Interviewer: A tryptophan sits right beside the active-site cysteines of the bacterial thiol-disulfide oxidoreductase ResA. That site is our target, and we start from an 87-residue minibinder.

Target sequence: MSGCDETPKTEVLSEAGSEAAPEAAIGAQPEQVQAPPMKRGVLKVGDQAPNFQLYDLNGNAVTLSDYRGSIVFLNFWATWCGPCRIEMPAMEALYKTFERKDFEILAISTDQQGVAVTRPFRNQLGLTFPILHDSDYRVGLAYGARTLPMSFLVDRKGVIIHRIFGARDWESPEAKEIIRAALNAR

Starting binder: DDIDDEELGLELDSDDAEEVYDFVMDRVFDYLRKERRERHGDTGSDVDISAKILKEYPQYFQFPNFPEMTPEDIKAKGREIARIINQ

The two are predicted to dock like this:
Amino acid sequence: MSGCDETPKTEVLSEAGSEAAPEAAIGAQPEQVQAPPMKRGVLKVGDQAPNFQLYDLNGNAVTLSDYRGSIVFLNFWATWCGPCRIEMPAMEALYKTFERKDFEILAISTDQQGVAVTRPFRNQLGLTFPILHDSDYRVGLAYGARTLPMSFLVDRKGVIIHRIFGARDWESPEAKEIIRAALNAR
Amino acid sequence: DDIDDEELGLELDSDDAEEVYDFVMDRVFDYLRKERRERHGDTGSDVDISAKILKEYPQYFQFPNFPEMTPEDIKAKGREIARIINQ
Repeated sequence: MSGCDETPKTEVLSEAGSEAAPEAAIGAQPEQVQAPPMKRGVLKVGDQAPNFQLYDLNGNAVTLSDYRGSIVFLNFWATWCGPCRIEMPAMEALYKTFERKDFEILAISTDQQGVAVTRPFRNQLGLTFPILHDSDYRVGLAYGARTLPMSFLVDRKGVIIHRIFGARDWESPEAKEIIRAALNAR
Repeated sequence: DDIDDEELGLELDSDDAEEVYDFVMDRVFDYLRKERRERHGDTGSDVDISAKILKEYPQYFQFPNFPEMTPEDIKAKGREIARIINQ
């Protein structure tokens, strides 16, 4: 055990990270975000953030529950949303302020056109945080993100600690203090 | 055109904009889903129908001025959404 790499290379040599258990859980797994929701379609501060798996610009799966131990900033947006575009340079600055092991931004696009519109948008603005795709609004509706932009701050245990409506100056000292407070909480 | 507070049930008396937003959006979507089922024959879960509404009319679901909107502004926006989409 000690000194050996923890990868389970004994039985599954290629694609070991996601073969049996994830496939059985993911491909046919029915109830990641399911009815009944705990509330009338709206999450509140203190609720467990509903888990999801979405795909980034490169087609890689990104699962919220993989970020336990980190603060996660969830942002629901679309390329056609002017206020969303306005706040994103400040979101990028915020992203660069904190260490990746401690802080992640997941920017969840509701664009029906998916990557075809989000990739050029990312390139134009020089964004480096993950962009995910919720073209069917399923994750957005589970979060009650029925208007844009809307953001959630999720603590290291997966609990929603802030729900933010509309665009914000994420570069402000106040915004940075919100993140620092979350990082310092238990 | 003729949707009003009574038909949407927008009688919440609160100074908390976030509470009013949640209440209004819940009532608006309840109304829109009911109309789609009854007048357009749509079937499926609440989530399915709500996703369909958001995909067909995304531009009406922007609240960029939210921190500055009063509870009455939020209710008026809800009435506007319901009126326009139900046409």

Designer: That is the target's W80. The binder faces the site with two helices and a loop. Every structure and every change in binding here is computed, not measured.

Interviewer: Each variant edits the best binder so far, the parent. Would you keep or drop one with D26N and P58K?

Designer: Drop it; predicted binding suffers badly. In the parent, D26 on the first helix forms a salt bridge with the target's R146, and P58 on the second rests against the target's W80. The variant has no reliable pose. Losing the charge or crowding the tryptophan could each be responsible.

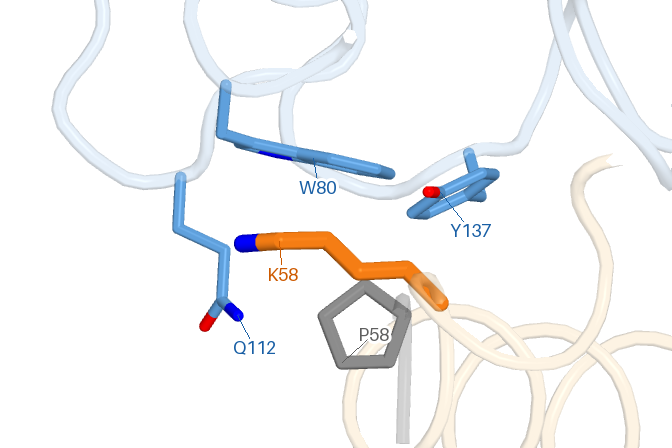
P58K overlaid on the parent's pose near W80, Q112 and Y137, with the old side chain gray, the new one orange and target residues blue. The close-ups each come from a single predicted structure, whose polar contacts are dashed; the text follows the consensus of the predictions, so the two can differ.

Interviewer: Is S50G an improvement over the parent?

Designer: No, it's predicted to be a big step backward. The serine, on the second helix, packs against the target's L141, which glycine hardly reaches. Glycine may also loosen the helix.

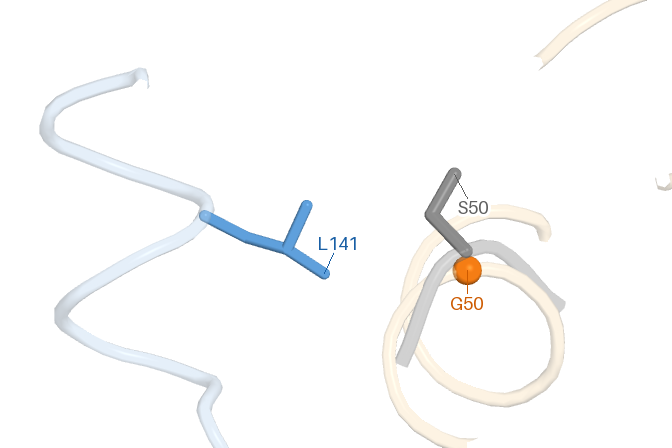
S50G beside the target's L141.

Interviewer: Briefly: M25Q with F61T, and binding?

Designer: They severely impair it in the model. The parent's M25, on the first helix, lies against the target's R146 and T147. Its loop residue F61 also covers T147 and makes a backbone hydrogen bond with the target's L148. With both made polar, no dependable pose emerges. Lost hydrophobic packing is a plausible cause, though I can't single out either edit.

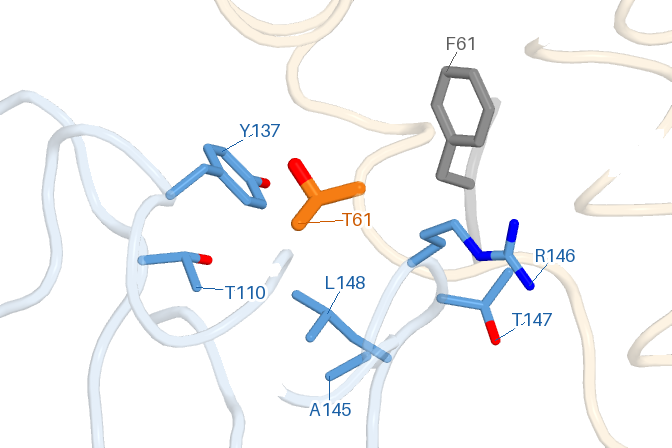
F61T overlaid on the parent's pose near the target's R146, T147 and L148.

Interviewer: Choose one label for P64A: beneficial, detrimental or neutral.

Designer: Beneficial, by prediction, so this becomes the parent. Alanine touches the target's P83 just as proline does, and the binder's P67 gains a contact with the target's R168. Removing proline's backbone constraint may let the loop settle more comfortably.

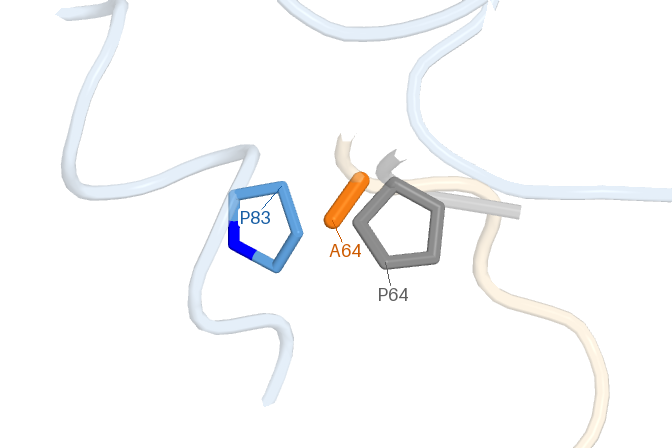
P64A beside the target's P83.

Interviewer: Would you keep D26L or drop it?

Designer: Drop it; computed binding falls sharply. Leucine cannot replace the salt bridge to the target's R146, and the pose becomes uncertain. The earlier asparagine also lacks a charge, so I infer that this position needs an acid.

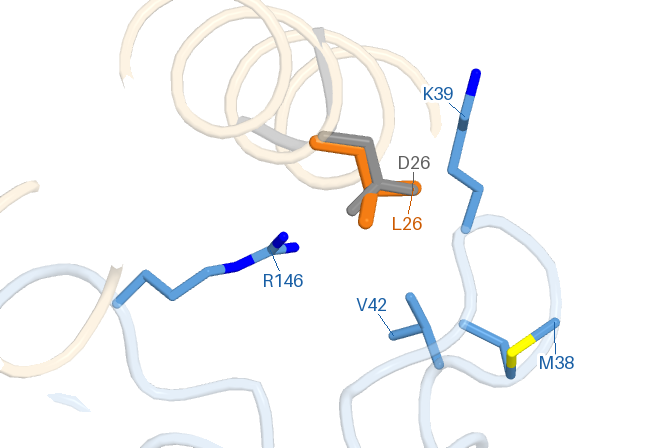
D26L overlaid on the parent's pose near the target's M38, K39, V42 and R146.

Interviewer: Does Y21H with P58G improve on the parent?

Designer: Yes, it's a predicted improvement, and both edits carry forward. On the first helix, histidine keeps tyrosine's packing on the target's T147 and F165 and a hydrogen bond to T147, losing the one to its backbone. Glycine largely withdraws from the target's W80, while the binder's Q59 comes against that ring and its K55 packs on the target's D136. The smaller residues may allow a closer fit, but neither can claim the credit alone.

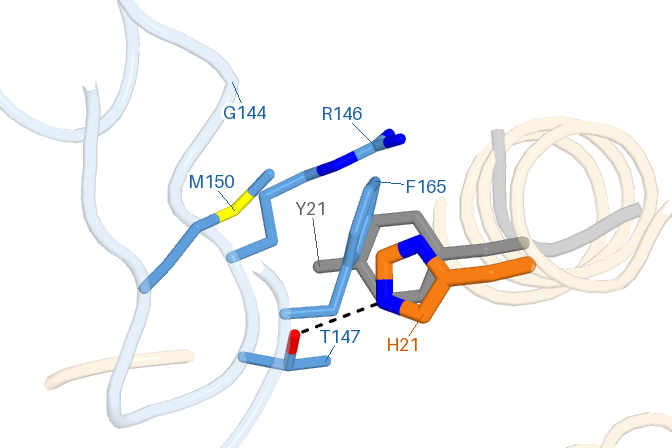
Y21H near the target's T147, M150 and F165.

Interviewer: In brief, what does Q62H do to binding?

Designer: It impairs it, according to the prediction. In this parent, the loop glutamine lies against the target's W80 and C81 and hydrogen-bonds to the backbone of G82. Histidine retains only the W80 contact. Its shorter, stiffer side chain probably can't present a polar group in the same place.

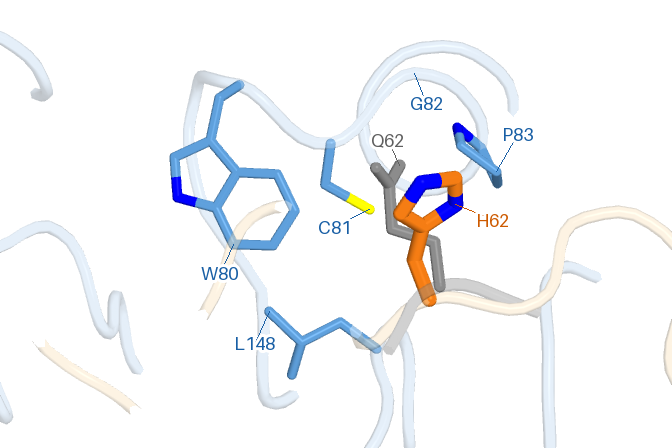
Q62H near the target's W80, C81 and G82.

Interviewer: Which label fits V47E?

Designer: Neutral in the model, so the parent stays. Valine, on the second helix, packs against the target's R138. Glutamate only grazes R138 and L141, forming no salt bridge despite the opposite charge nearby. The binder's F63 gains a backbone hydrogen bond with the target's A167, without a net benefit.

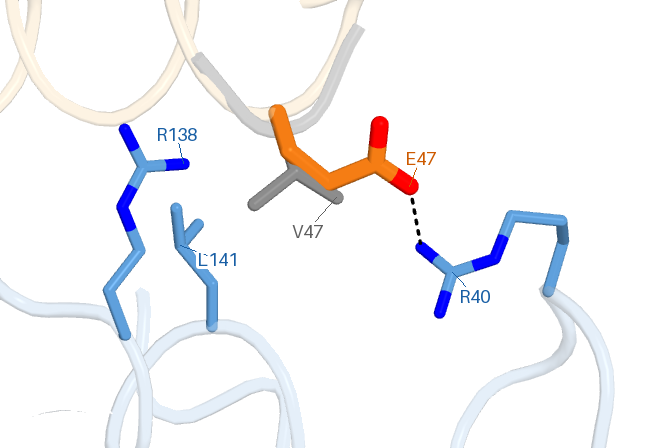
V47E near the target's R138 and L141.

Interviewer: Keep or drop G58W with F63E?

Designer: Drop it; expected binding is far weaker. The parent's G58 just brushes the target's W80, while its F63, in the loop, packs on the target's T147 and pairs backbones with L148. The variant finds no trustworthy pose. Bulk beside W80 could be the trouble, as could a charge replacing a hydrophobic contact.

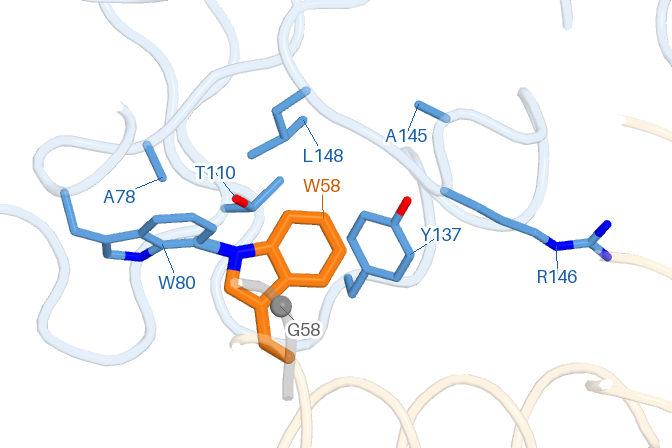
G58W near the target's W80, Y137 and L148.

Interviewer: Is F61R with Q62E an improvement?

Designer: No, the prediction is a long step backward. Neither new residue holds a steady contact, so position 61 loses the target's T147 and L148, and position 62 loses W80, C81 and G82. The binder shifts, with its N65 now bonding to the L148 backbone. Its H21 and F63 stop packing on T147, and its F66 leaves the target's F165. Two charges seem poorly suited to this largely uncharged surface.

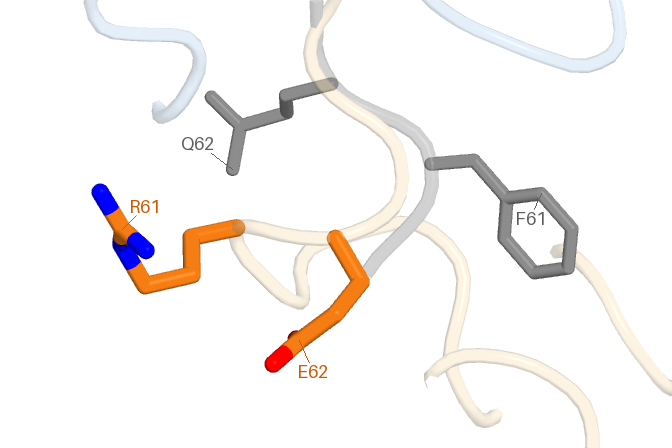
F61R and Q62E, with the old binder overlaid on the new pose and no target residue close enough to draw.

Interviewer: Briefly: L54Y and binding?

Designer: Predicted binding drops steeply. Leucine, on the second helix, nestles among the target's Y137, L141 and R146. Tyrosine keeps Y137 and reaches T110 but loses the other two, even as the binder's M25 picks up R146. The long, flat ring apparently fits this spot less well than a branched chain.

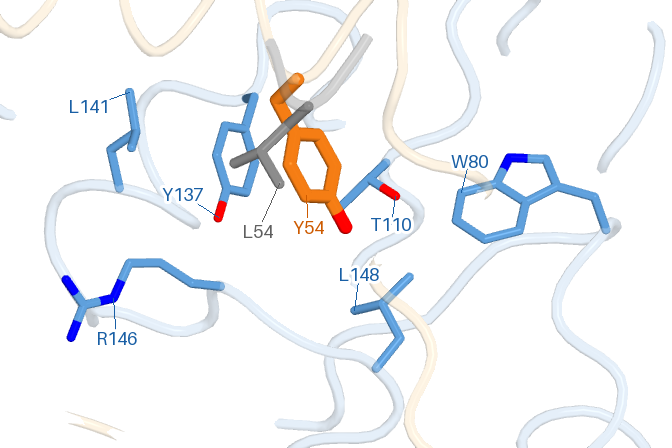
L54Y among the target's T110, Y137, L141 and R146.

Interviewer: Beneficial, detrimental or neutral for D46E?

Designer: Neutral, as computed, and not carried forward. Aspartate, on the second helix, touches the target's M38, whereas glutamate has no lasting contact. That suggests the M38 contact contributes little.

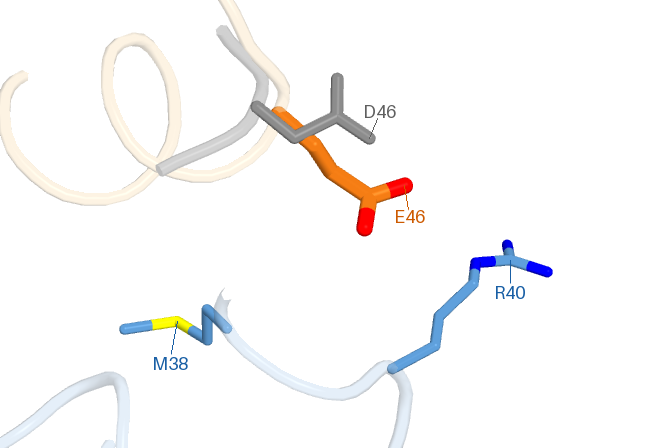
D46E near the target's M38 and R40.

Interviewer: Would you keep D30E with D46Y?

Designer: Drop it; modelled binding suffers greatly. Position 30, on the first helix, has no stable target contact before or after. Tyrosine at 46 loses the target's M38, but glutamate does that at no apparent cost. The contacts don't explain this result.

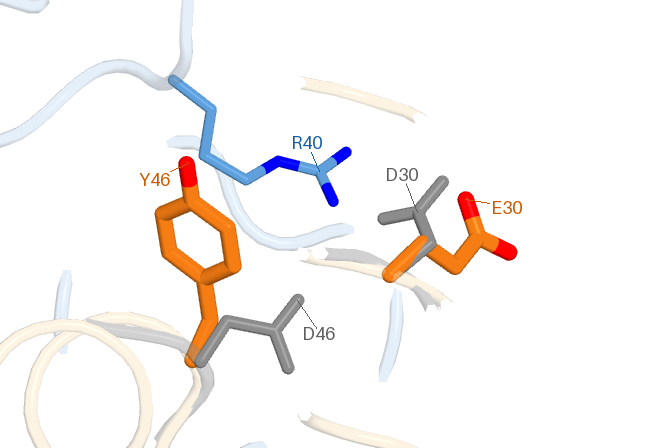
D30E and D46Y near the target's R40, with the old binder overlaid on the new pose.

Interviewer: Does F29Y improve on the parent?

Designer: No, it's a predicted step backward. Both rings, on the first helix, pack against the target's R146, and tyrosine adds a hydrogen bond to that residue's backbone. Meanwhile, the binder's K55 stops packing on the target's D136. The new bond may not repay the cost of taking a hydroxyl out of water.

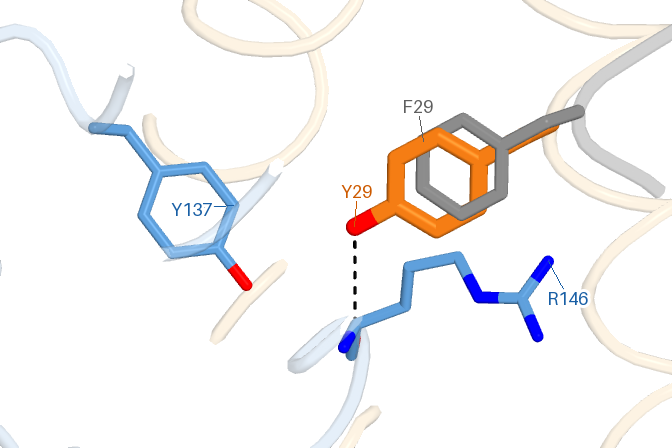
F29Y near the target's Y137 and R146.

Interviewer: F63L and binding?

Designer: No real effect is predicted, so phenylalanine stays. Leucine preserves the packing on the target's T147 and the backbone bond with L148, and adds another with A167. A hydrophobic side chain seems sufficient here, aromatic or not.

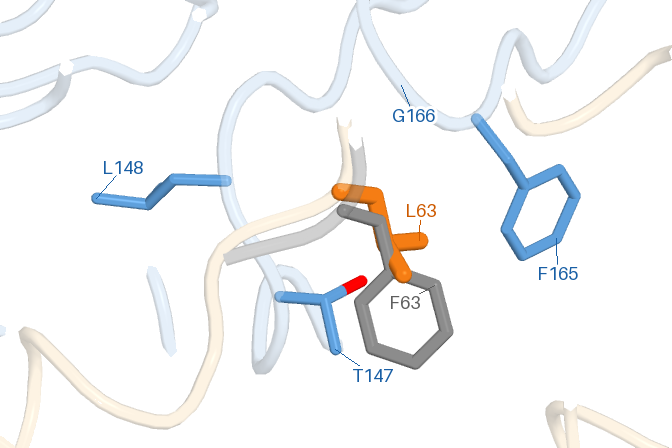
F63L near the target's T147, L148 and F165.

Interviewer: Choose a label for F61Y with F63Q.

Designer: Strongly detrimental, by prediction. Both loop positions give up their packing on the target's T147 and their backbone bonds with L148. Y61 merely skims the target's R146, and Q63 moves to its C81, G82 and P83. The binder's Q62 trades C81 and G82 for the target's A145 and R146 backbones, while its A64 leaves P83. The loop appears to slip out of register, though either edit might trigger that.

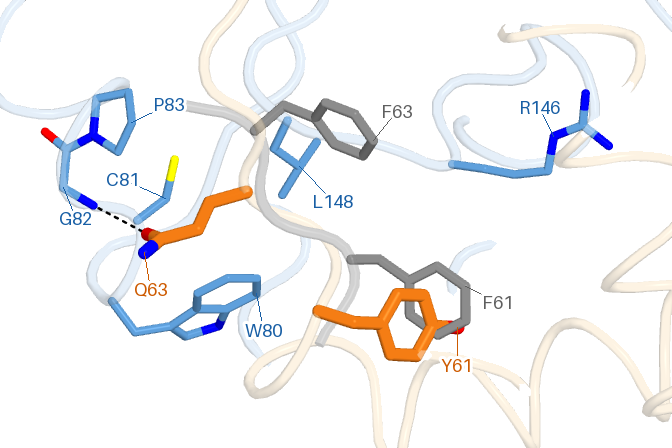
F61Y and F63Q near the target's C81, G82, P83, R146 and L148, with the old binder overlaid on the new pose.

Interviewer: Keep L54V or drop it?

Designer: Drop it; expected binding suffers heavily. Valine touches only the target's Y137, losing L141 and R146. It is hydrophobic, but probably too short to span all three, and it favors helices less than leucine does.

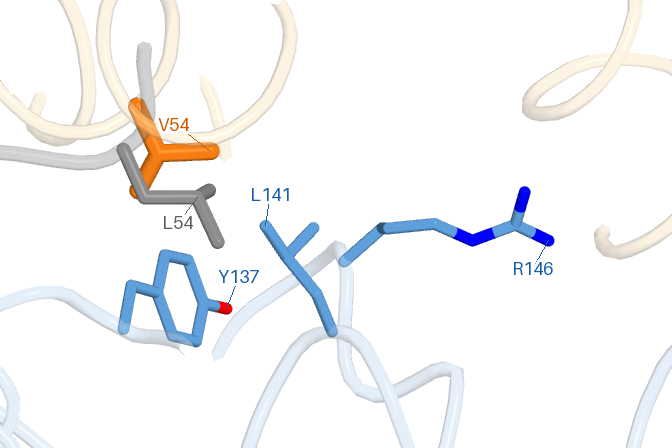
L54V near the target's Y137, L141 and R146.

Interviewer: Is D48Y with L54F an improvement over the parent?

Designer: No, it's computed to be far worse. On the second helix, Y48 forfeits aspartate's salt bridge with the target's R138 and finds no steady partner. F54 touches the target's T110, Y137, R146 and L148, but misses L141. Either edit could be costly, though all three replacements for L54 lose L141, which suggests that contact matters.

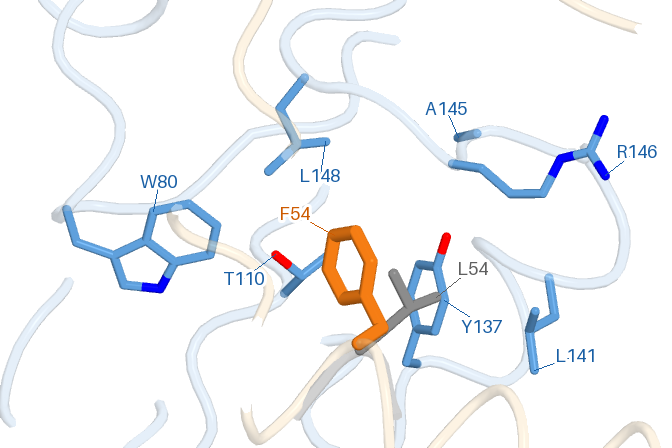
L54F among the target's T110, Y137, L141, R146 and L148.

Interviewer: Which design comes out best overall?

Designer: The one carrying Y21H, P58G and P64A. It is predicted to bind far better than the starting binder, with a confidently modelled interface.

Final binder: DDIDDEELGLELDSDDAEEVHDFVMDRVFDYLRKERRERHGDTGSDVDISAKILKEYGQYFQFANFPEMTPEDIKAKGREIARIINQ

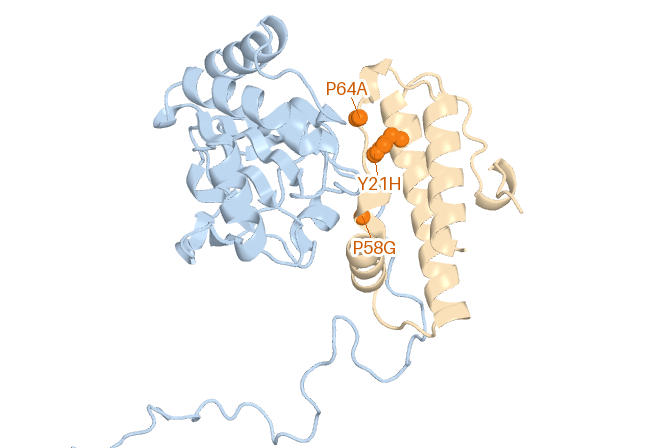
The final complex, with the target pale blue, the binder pale orange and the side chains that differ from the start as orange spheres.

Interviewer: So what does this target want from a binder?

Designer: The predictions favor an acid at binder position 26 for the target's R146, with phenylalanine at 29 packing against the same arginine. On the second helix, they favor leucine at 54 and serine over glycine at 50, both touching the target's L141.

In the loop, they favor glutamine at 62 for the target's G82 backbone, alanine over proline at 64, and phenylalanine or leucine at 63 over the target's T147. Histidine at 21 and glycine at 58 do well together. M25, D48 and F61 look worth preserving, though each is only changed alongside another residue. Positions 46 and 47 tolerate glutamate.

Avoid removing the charge at 26, resizing 54, or adding polarity to the side chains covering T147. An extra contact is no bargain if it displaces those that appear to hold the binder in place.